A binder for pyrroloquinoline quinone biosynthesis protein D from Hyphomicrobiales faces a chemically mixed site. Hydrophobic side chains lie close to arginines, lysines and acidic residues, on a surface assembled from strands, loops and helices. The problem is to cover the greasy parts without stripping water from polar groups and leaving them unpaired. All structures and binding effects described here were inferred by computation, not observed in experiments.

Target sequence: METSAKPRLPRGVKLRHDDVRQRWTLLAPERIFEVDGTAAAVLQLCDGERDLGRIVAELAARYNAPPAMIEKDVVAMLGDLEAKRVLDL

Starting minibinder, 91 residues: QDEEYKEIEKKIFTIIQYWLDEDKEGLKKALKEFKDMKMSDKGKEAKKDVLIMMTGDEDSPIFKKLLEAFEKGDSKALKKILKKYEIEKVQ

Modelled complex:
Amino acid sequence: METSAKPRLPRGVKLRHDDVRQRWTLLAPERIFEVDGTAAAVLQLCDGERDLGRIVAELAARYNAPPAMIEKDVVAMLGDLEAKRVLDL
Amino acid sequence: QDEEYKEIEKKIFTIIQYWLDEDKEGLKKALKEFKDMKMSDKGKEAKKDVLIMMTGDEDSPIFKKLLEAFEKGDSKALKKILKKYEIEKVQ
């Protein structure tokens, strides 16, 4: 996955938080994803303006974690979601 | 306008949350309230837009069934449609 990519949720894919249930849900055509808090943090940064490097740096700072470890996890997650056509790179 | 779109989207997603929880009474009540909600013409378009998002295609028979279930407040029909959805986890 190229570091210059600017991930975004495509039209028709929505990430929502339910305050009552404290639950993140990603809704796509005929599919519903249950999203945990760390995955939601990644997807909230997928705004079509942040490239991968910026997303990784922001998450590494937030979680006080090695950027290489964050990058590995983010690349794996975003690659899976792109293959499922619920993320554009 | 944008506020009405956001309210309609939120109500539809809340109904989906009741379904995910298997909360039959919450689902029925929320769906009835949504059915009875007064909407402007733009609000009716927003409802259709959200339901098209859920099905990907306004010409699909799934969309027509989903729209009918929401408009009639038919919780049994809605659950039957949603049961066919793939539920996945993102971690």

In the starting model, the binder's helix 1 formed salt bridges from Glu9 to target Arg16 and from Asp21 to target Arg21 and Arg23. Helix 3 offered a backbone hydrogen bond to target Glu30, while a strand near the binder's C-terminus paired with the target backbone from Glu30 to Asp36. Each round applied one mutation to the incumbent, the best design so far, and was judged against it.

## Round 1: W19F

W19F, in helix 1, scored above the starting design and became the incumbent. The tryptophan had rested against target Ile32, whereas the smaller phenylalanine made no lasting contact with the target. Nearby, binder Thr14 gained a hydrogen bond to target Asp18 and packing against Asp18 and Val20, while binder Gln17 stopped hydrogen bonding to target Arg23. The benefit may have been indirect, arising from how the helix settled.

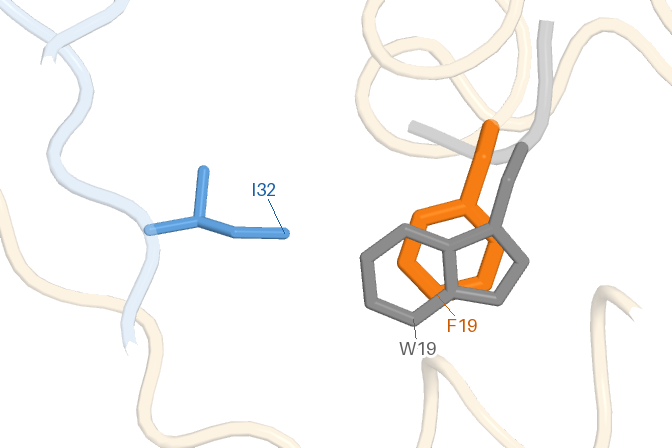
W19F beside target Ile32, with the old side chain in gray, the new one in orange and the target in blue. The close-ups each come from a single predicted structure, whose polar contacts are dashed; the text goes by what most predictions agree on, which may be fewer bonds.

## Round 2: Y85L

Y85L, in the loop before the binder's strand, was predicted to bind worse and was dropped. Leucine kept the tyrosine's contacts with target Glu30 and Ile32 but no longer reached Arg31, and helix 1 lost contacts with target Thr25 and Leu27. A branched side chain probably covered this patch less fully than a flat ring.

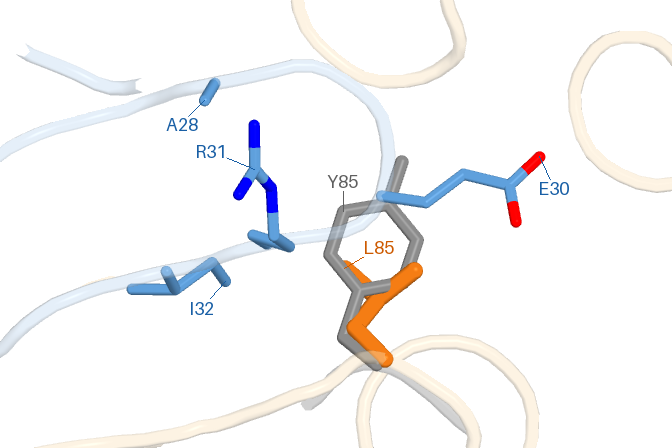
Y85L with target Ala28, Glu30, Arg31 and Ile32.

## Round 3: Q91N

Shortening the binder's last residue with Q91N left predicted binding about the same, so the incumbent stayed. Glutamine had leaned on target Asp36, while asparagine only grazed Asp36, Ala39 and Met77. That terminal contact apparently contributed little.

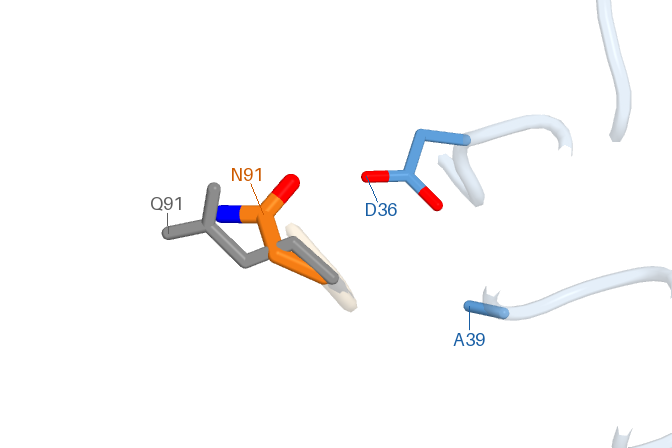
Q91N near target Asp36 and Ala39.

## Round 4: M54I

With M54I, in helix 3, predicted binding was far weaker, and methionine was retained. The backbone hydrogen bond to target Glu30 survived, but the side chain lost its contact with target Leu27. Binder Ile16 also came away from Leu27, and binder Phe13 from target Thr25. Isoleucine is hydrophobic too, but it branches near the backbone and likely lacked methionine's flexible reach.

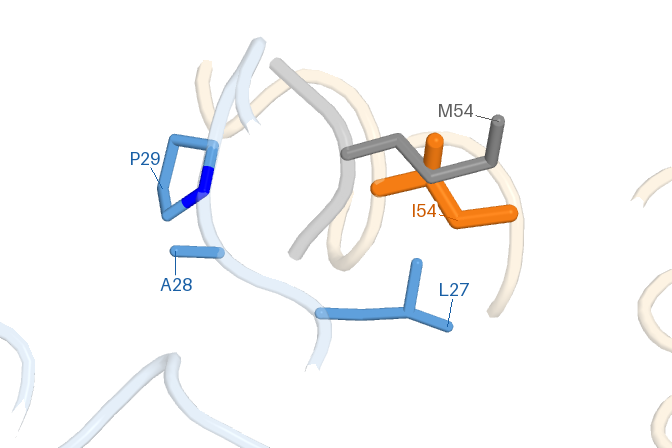
M54I alongside target Leu27, Ala28 and Pro29.

## Round 5: Q17M

Q17M, in helix 1, scored below the incumbent and was discarded. Glutamine had lain against target Arg21 and Arg23 and hydrogen bonded to Thr25. Methionine touched target Asp18, Arg21 and Thr25 without that bond, and binder Thr14 lost its hold on target Asp18 and Val20. Packing alone seemed a poor substitute for the amide's polar interaction.

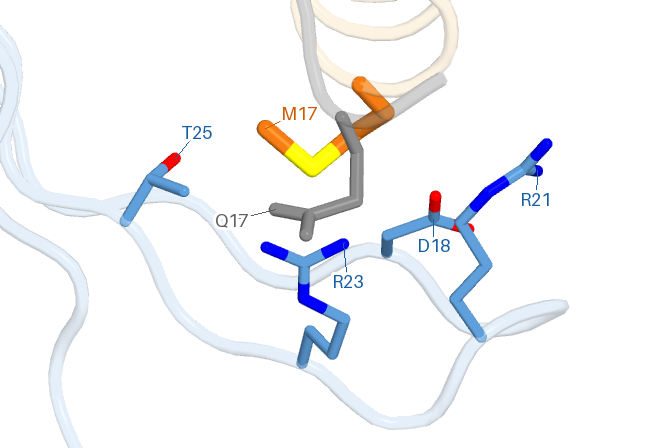
Q17M among target Asp18, Arg21, Arg23 and Thr25.

## Round 6: T55I

T55I, in helix 3, was predicted to diminish binding and was not kept. Threonine and isoleucine alike only brushed target Pro29 and Glu30, so their own contacts did not explain the result. Binder Ile62 did lose its packing against target Glu30, suggesting that the added bulk disturbed the fit around this target loop.

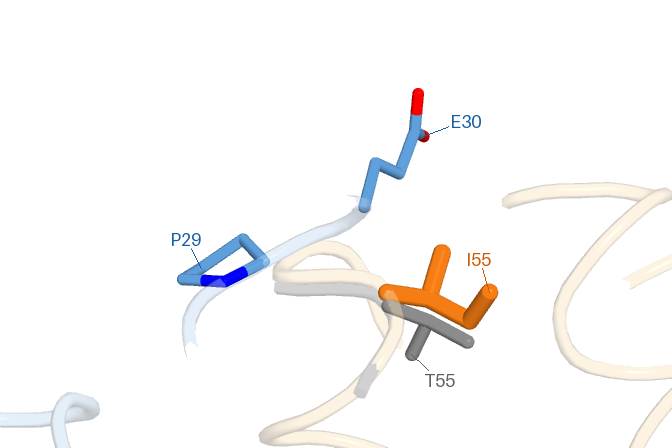
T55I next to target Pro29 and Glu30.

## Round 7: Y85T

The loop mutation Y85T scored far below the incumbent and was rejected. Tyrosine had spanned target Glu30, Arg31 and Ile32, but the threonine variant could not be placed reliably on the target, leaving its contacts unknown. Taken with the smaller decline for leucine, this suggested that the position needed a broad side chain.

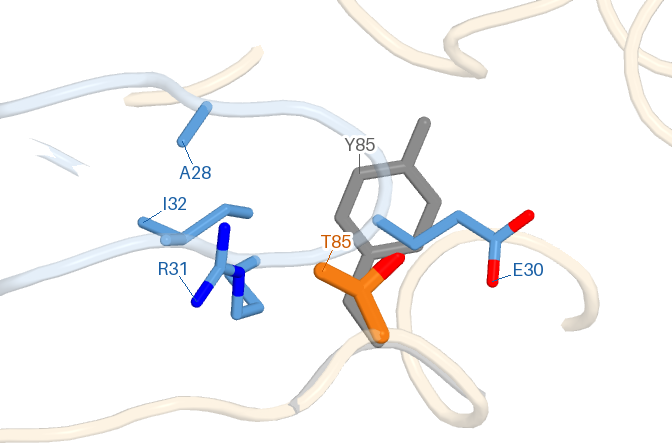
The site of Y85T, with target Ala28, Glu30, Arg31 and Ile32.

## Round 8: D21E

D21E, in helix 1, scored about level with the incumbent, which remained in place. Aspartate had formed a salt bridge with target Arg21, and the longer glutamate reached Arg23 as well, although binder Phe13 lost contact with target Thr25. Salt bridges must repay the cost of taking charged groups out of water, which may be why the added pairing brought no clear gain.

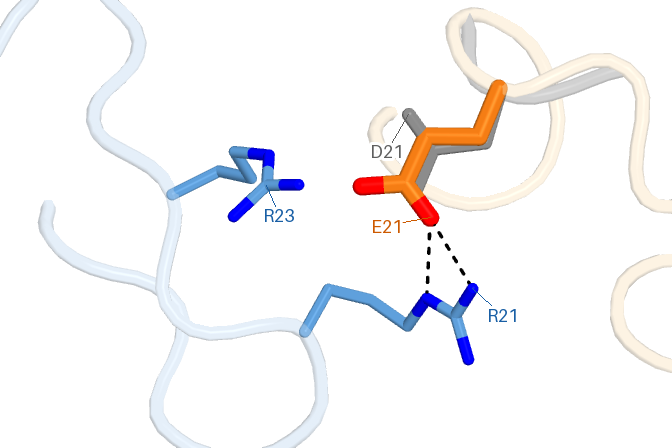
D21E with target Arg21 and Arg23.

## Round 9: Y18D

Predicted binding was essentially unchanged by Y18D, in helix 1, and the mutation was set aside. Tyrosine's packing against target Arg21 gave way to a salt bridge with the same residue. Binder Lys10 gained contact with target Arg16, while binder Thr14 parted from target Asp18 and Val20. These gains and losses may have cancelled.

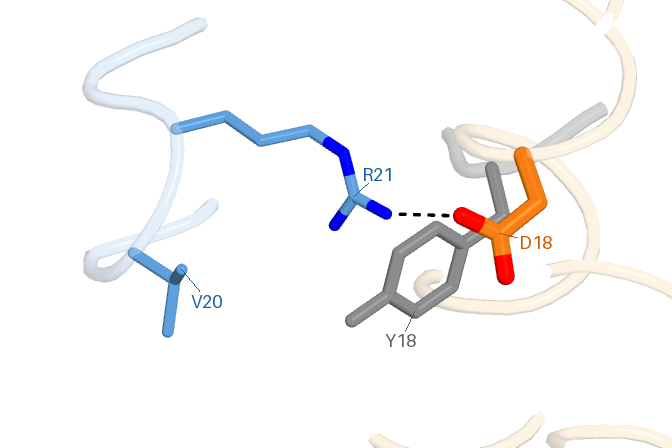
Y18D beside target Val20 and Arg21.

## Round 10: E9R

The charge reversal E9R, in helix 1, was expected to give a far weaker binder and was discarded. Glutamate had formed salt bridges with target Lys14 and Arg16. No trustworthy arrangement of the complex emerged for the arginine variant, so repulsion from those positive residues was a plausible explanation without a structure to support it.

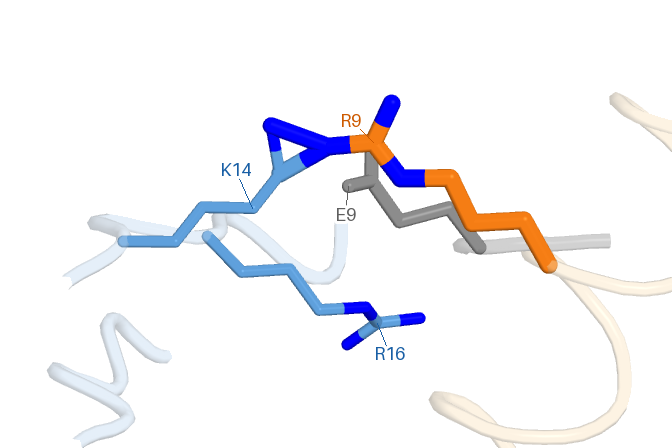
The site of E9R, with target Lys14 and Arg16.

## Round 11: I16Y

I16Y, in helix 1, was predicted to bind worse, so isoleucine stayed. It had touched both Leu27 and Ile32 of the target, whereas tyrosine kept only Ile32. Neighbouring contacts shifted too, with binder Phe13 meeting target His17 and Asp18 and binder Thr14 disengaging. The large ring probably fitted this hydrophobic patch less well than a compact aliphatic group.

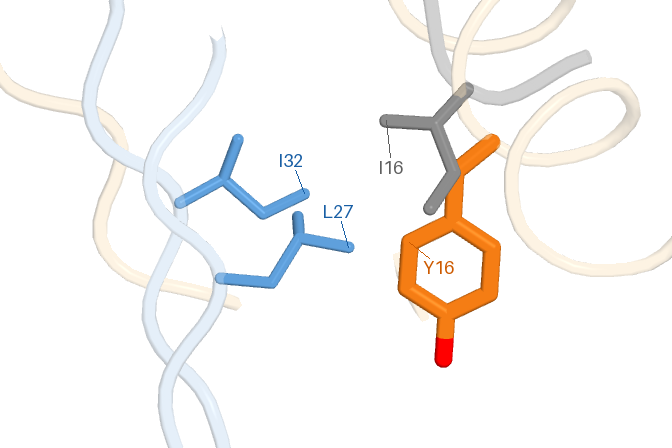
I16Y near target Leu27 and Ile32.

## Round 12: V90Y

V90Y, in the binder's strand, made no appreciable difference to predicted binding and was not adopted. Valine had nestled against target Phe33, Val35, Met77 and Leu81. Tyrosine gave up Phe33, added Ala39, Asp80 and Lys84, and hydrogen bonded to Asp80. Backbone pairing with target Glu34 and Asp36 persisted. There appeared to be room for a ring here, but no net reward for it.

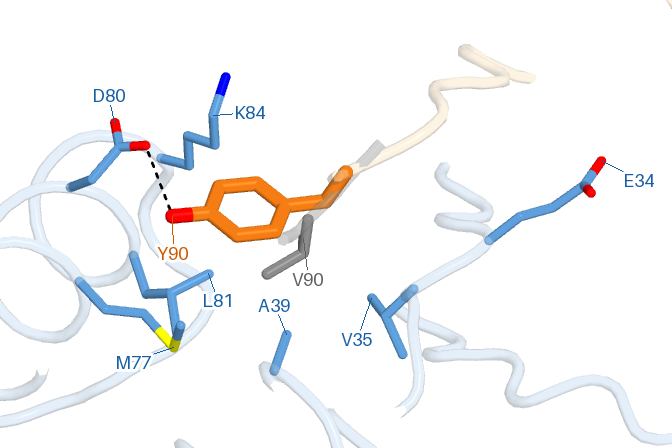
V90Y amid target Glu34, Val35, Ala39, Met77, Asp80, Leu81 and Lys84.

## Round 13: Y18L

Y18L, in helix 1, scored on a par with the incumbent and did not replace it. Leucine lay against target Arg21 as tyrosine had, and binder Thr14 again lost its contacts with target Asp18 and Val20. With aromatic, acidic and aliphatic residues faring alike, this binder position looked permissive.

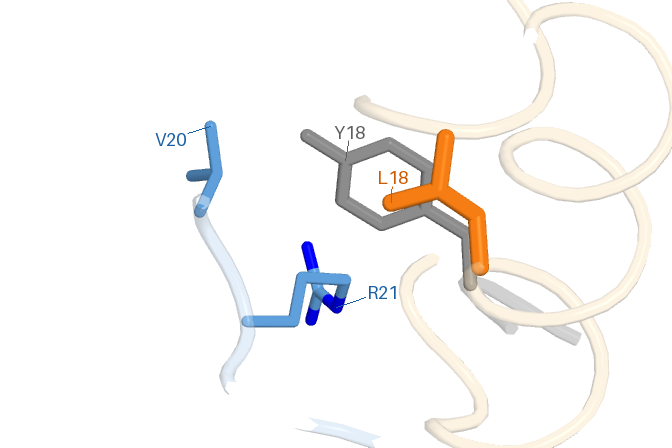
Y18L beside target Val20 and Arg21.

## Round 14: E88I

E88I, in the binder's strand, was predicted to boost binding and joined W19F in the incumbent. Isoleucine gave up the salt bridge to target Lys84 but preserved packing against Phe33 and Lys84 and backbone hydrogen bonds with Ile32 and Glu34. It also reached target Arg31, and binder Ile87 gained contact with target Ile32, though binder Thr14 let go of target Asp18 and Val20.

Beta-branched residues favor strand conformations, and a nonpolar side chain suits a neighbouring phenyl ring and the hydrocarbon stems of arginine and lysine. Either effect could have outweighed the lost charge pair.

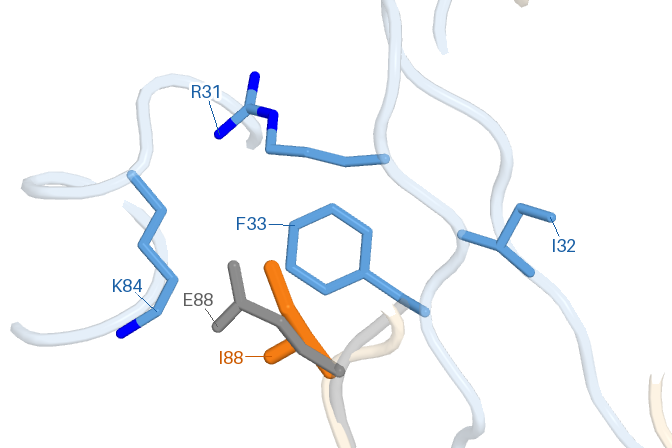
E88I with target Arg31, Ile32, Phe33 and Lys84.

## Round 15: E9M

With E9M, in helix 1, predicted binding was weaker than for the new incumbent, and glutamate was kept. Methionine still lay against target Arg16 but could not form the salt bridges to Lys14 and Arg16. New contacts from binder Phe13 and Thr14 evidently did not compensate. Removing the charge hurt and reversing it had hurt greatly, pointing to an electrostatic role.

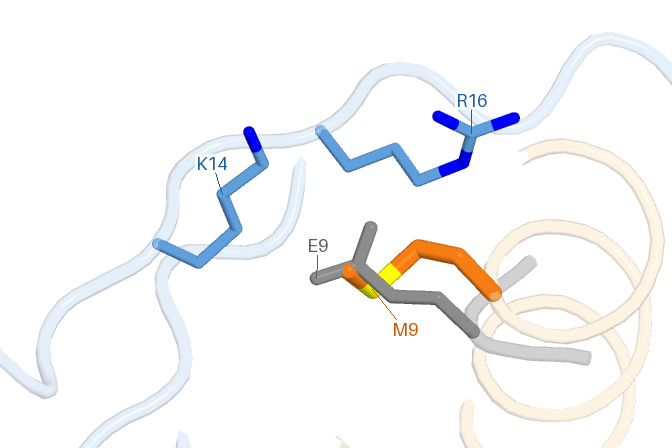
E9M next to target Lys14 and Arg16.

## Round 16: Y85F

Y85F, in the binder's loop, scored about the same, leaving the incumbent as it was. Phenylalanine reproduced tyrosine's contacts with target Glu30, Arg31 and Ile32, and binder Thr14 regained target Asp18 and Val20. Set beside the leucine and threonine results, this implied that the ring mattered and its hydroxyl was dispensable.

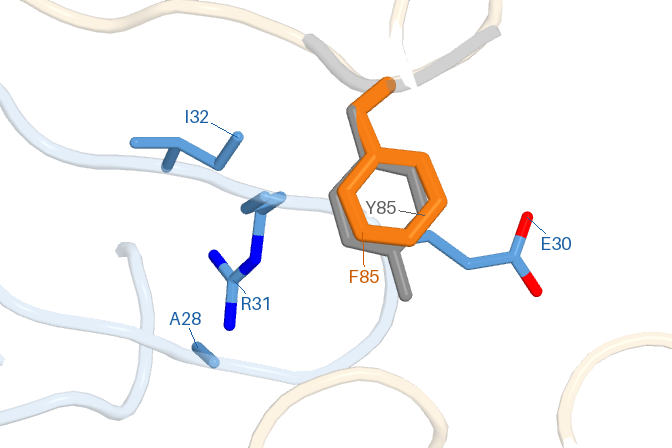
Y85F alongside target Ala28, Glu30, Arg31 and Ile32.

## Round 17: T55S

T55S, in helix 3, was expected to give a stronger binder and was carried forward with W19F and E88I. Serine, like threonine, only skimmed target Pro29. The differences lay in helix 1: binder Glu9 gained packing against target Lys14, binder Ile16 met target Leu27, and binder Gln17 gained a backbone hydrogen bond with target Arg23, while binder Phe13 left target Thr25. Since bulkier isoleucine had scored lower here, a smaller residue may have let the binder seat more comfortably.

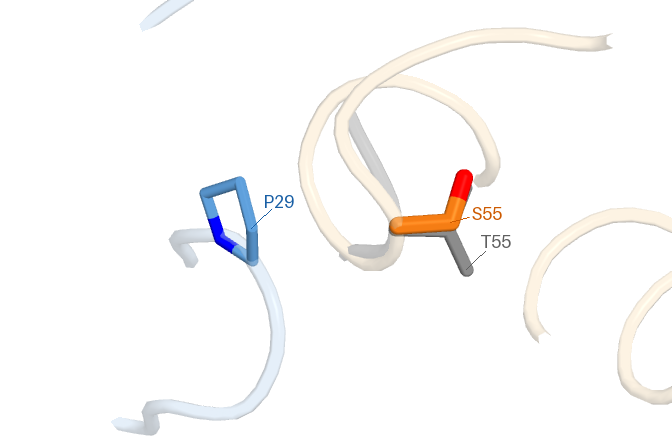
T55S near target Pro29.

## Round 18: I16F

I16F, in helix 1, was predicted to bind far worse and was rejected. Isoleucine had packed against target Leu27 and Ile32, but phenylalanine made only glancing contact with Ile32. Binder Glu9 and Lys10 also lost packing against target Lys14 and Arg16, respectively. As with tyrosine, the ring's shape seemed unsuited to the space, however hydrophobic it was.

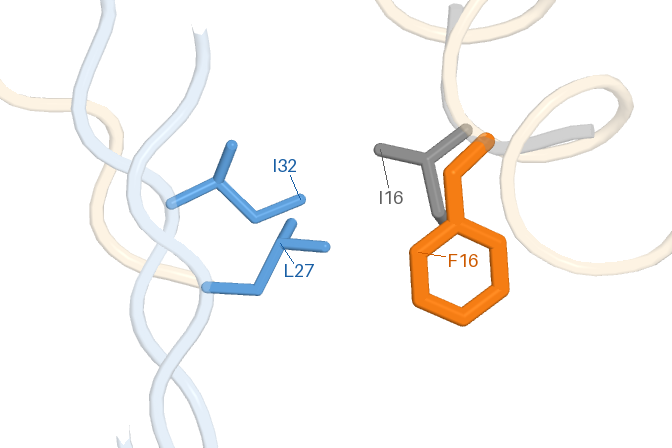
I16F with target Leu27 and Ile32.

## Round 19: Q91N

Q91N, now applied to the C-terminus of the updated incumbent, again left predicted binding about the same and was not kept. Both amides made only faint contact with target Asp36, Ala39 and Met77. A new salt bridge between binder Lys89 and target Glu34 brought no evident advantage.

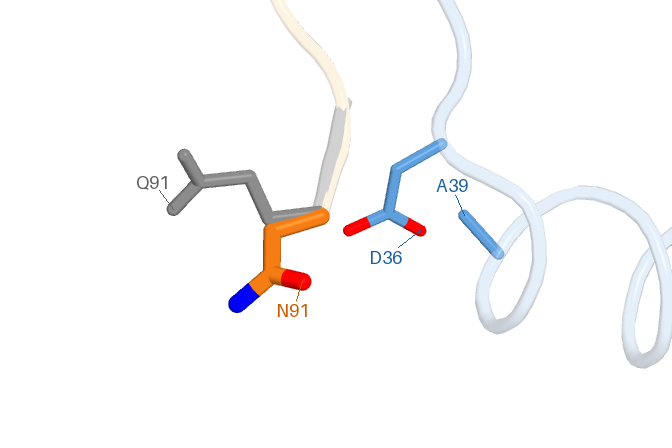
Q91N beside target Asp36 and Ala39.

## The final design

The best design overall combined W19F, E88I and T55S. It scored far above the starting design, and its interface was predicted with confidence.

Final sequence: QDEEYKEIEKKIFTIIQYFLDEDKEGLKKALKEFKDMKMSDKGKEAKKDVLIMMSGDEDSPIFKKLLEAFEKGDSKALKKILKKYEIIKVQ

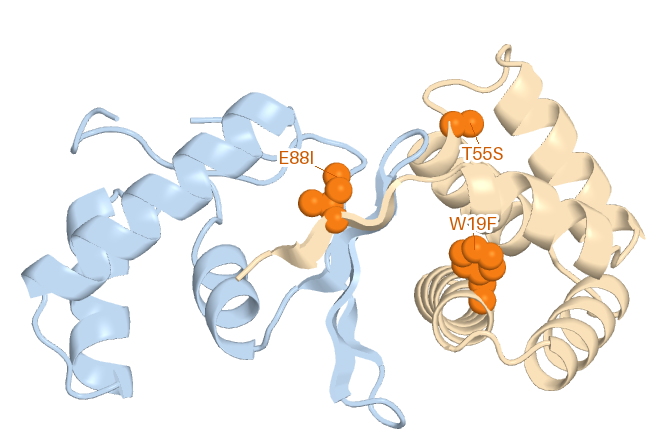
The final complex, with the target in pale blue, the binder in pale orange and the side chains from W19F, T55S and E88I as orange spheres.

## What this target wants from a binder

The predictions favored a binder strand whose positions 86, 88 and 90 paired with the target backbone from Glu30 to Asp36. Isoleucine was preferred to glutamate at 88, beside target Phe33, while valine or tyrosine at 90 covered target Val35, Met77 and Leu81. Binder position 85 called for an aromatic ring across target Glu30, Arg31 and Ile32.

On the binder's helices, the favored residues were an acidic Glu9 facing target Lys14 and Arg16, a polar Gln17 bonding to target Thr25, and a compact Ile16 and flexible Met54 against target Leu27. Either acid served at binder position 21, opposite target Arg21. Smaller side chains at the binder's margins, Phe19 and Ser55, helped in ways that were probably indirect, and its positions 18 and 91 tolerated the changes tried.

The predictions argued against removing or reversing the binder's charge at 9, placing rings at 16, swapping the amide at 17 for methionine, using isoleucine at 54 or 55, and giving up the ring at 85.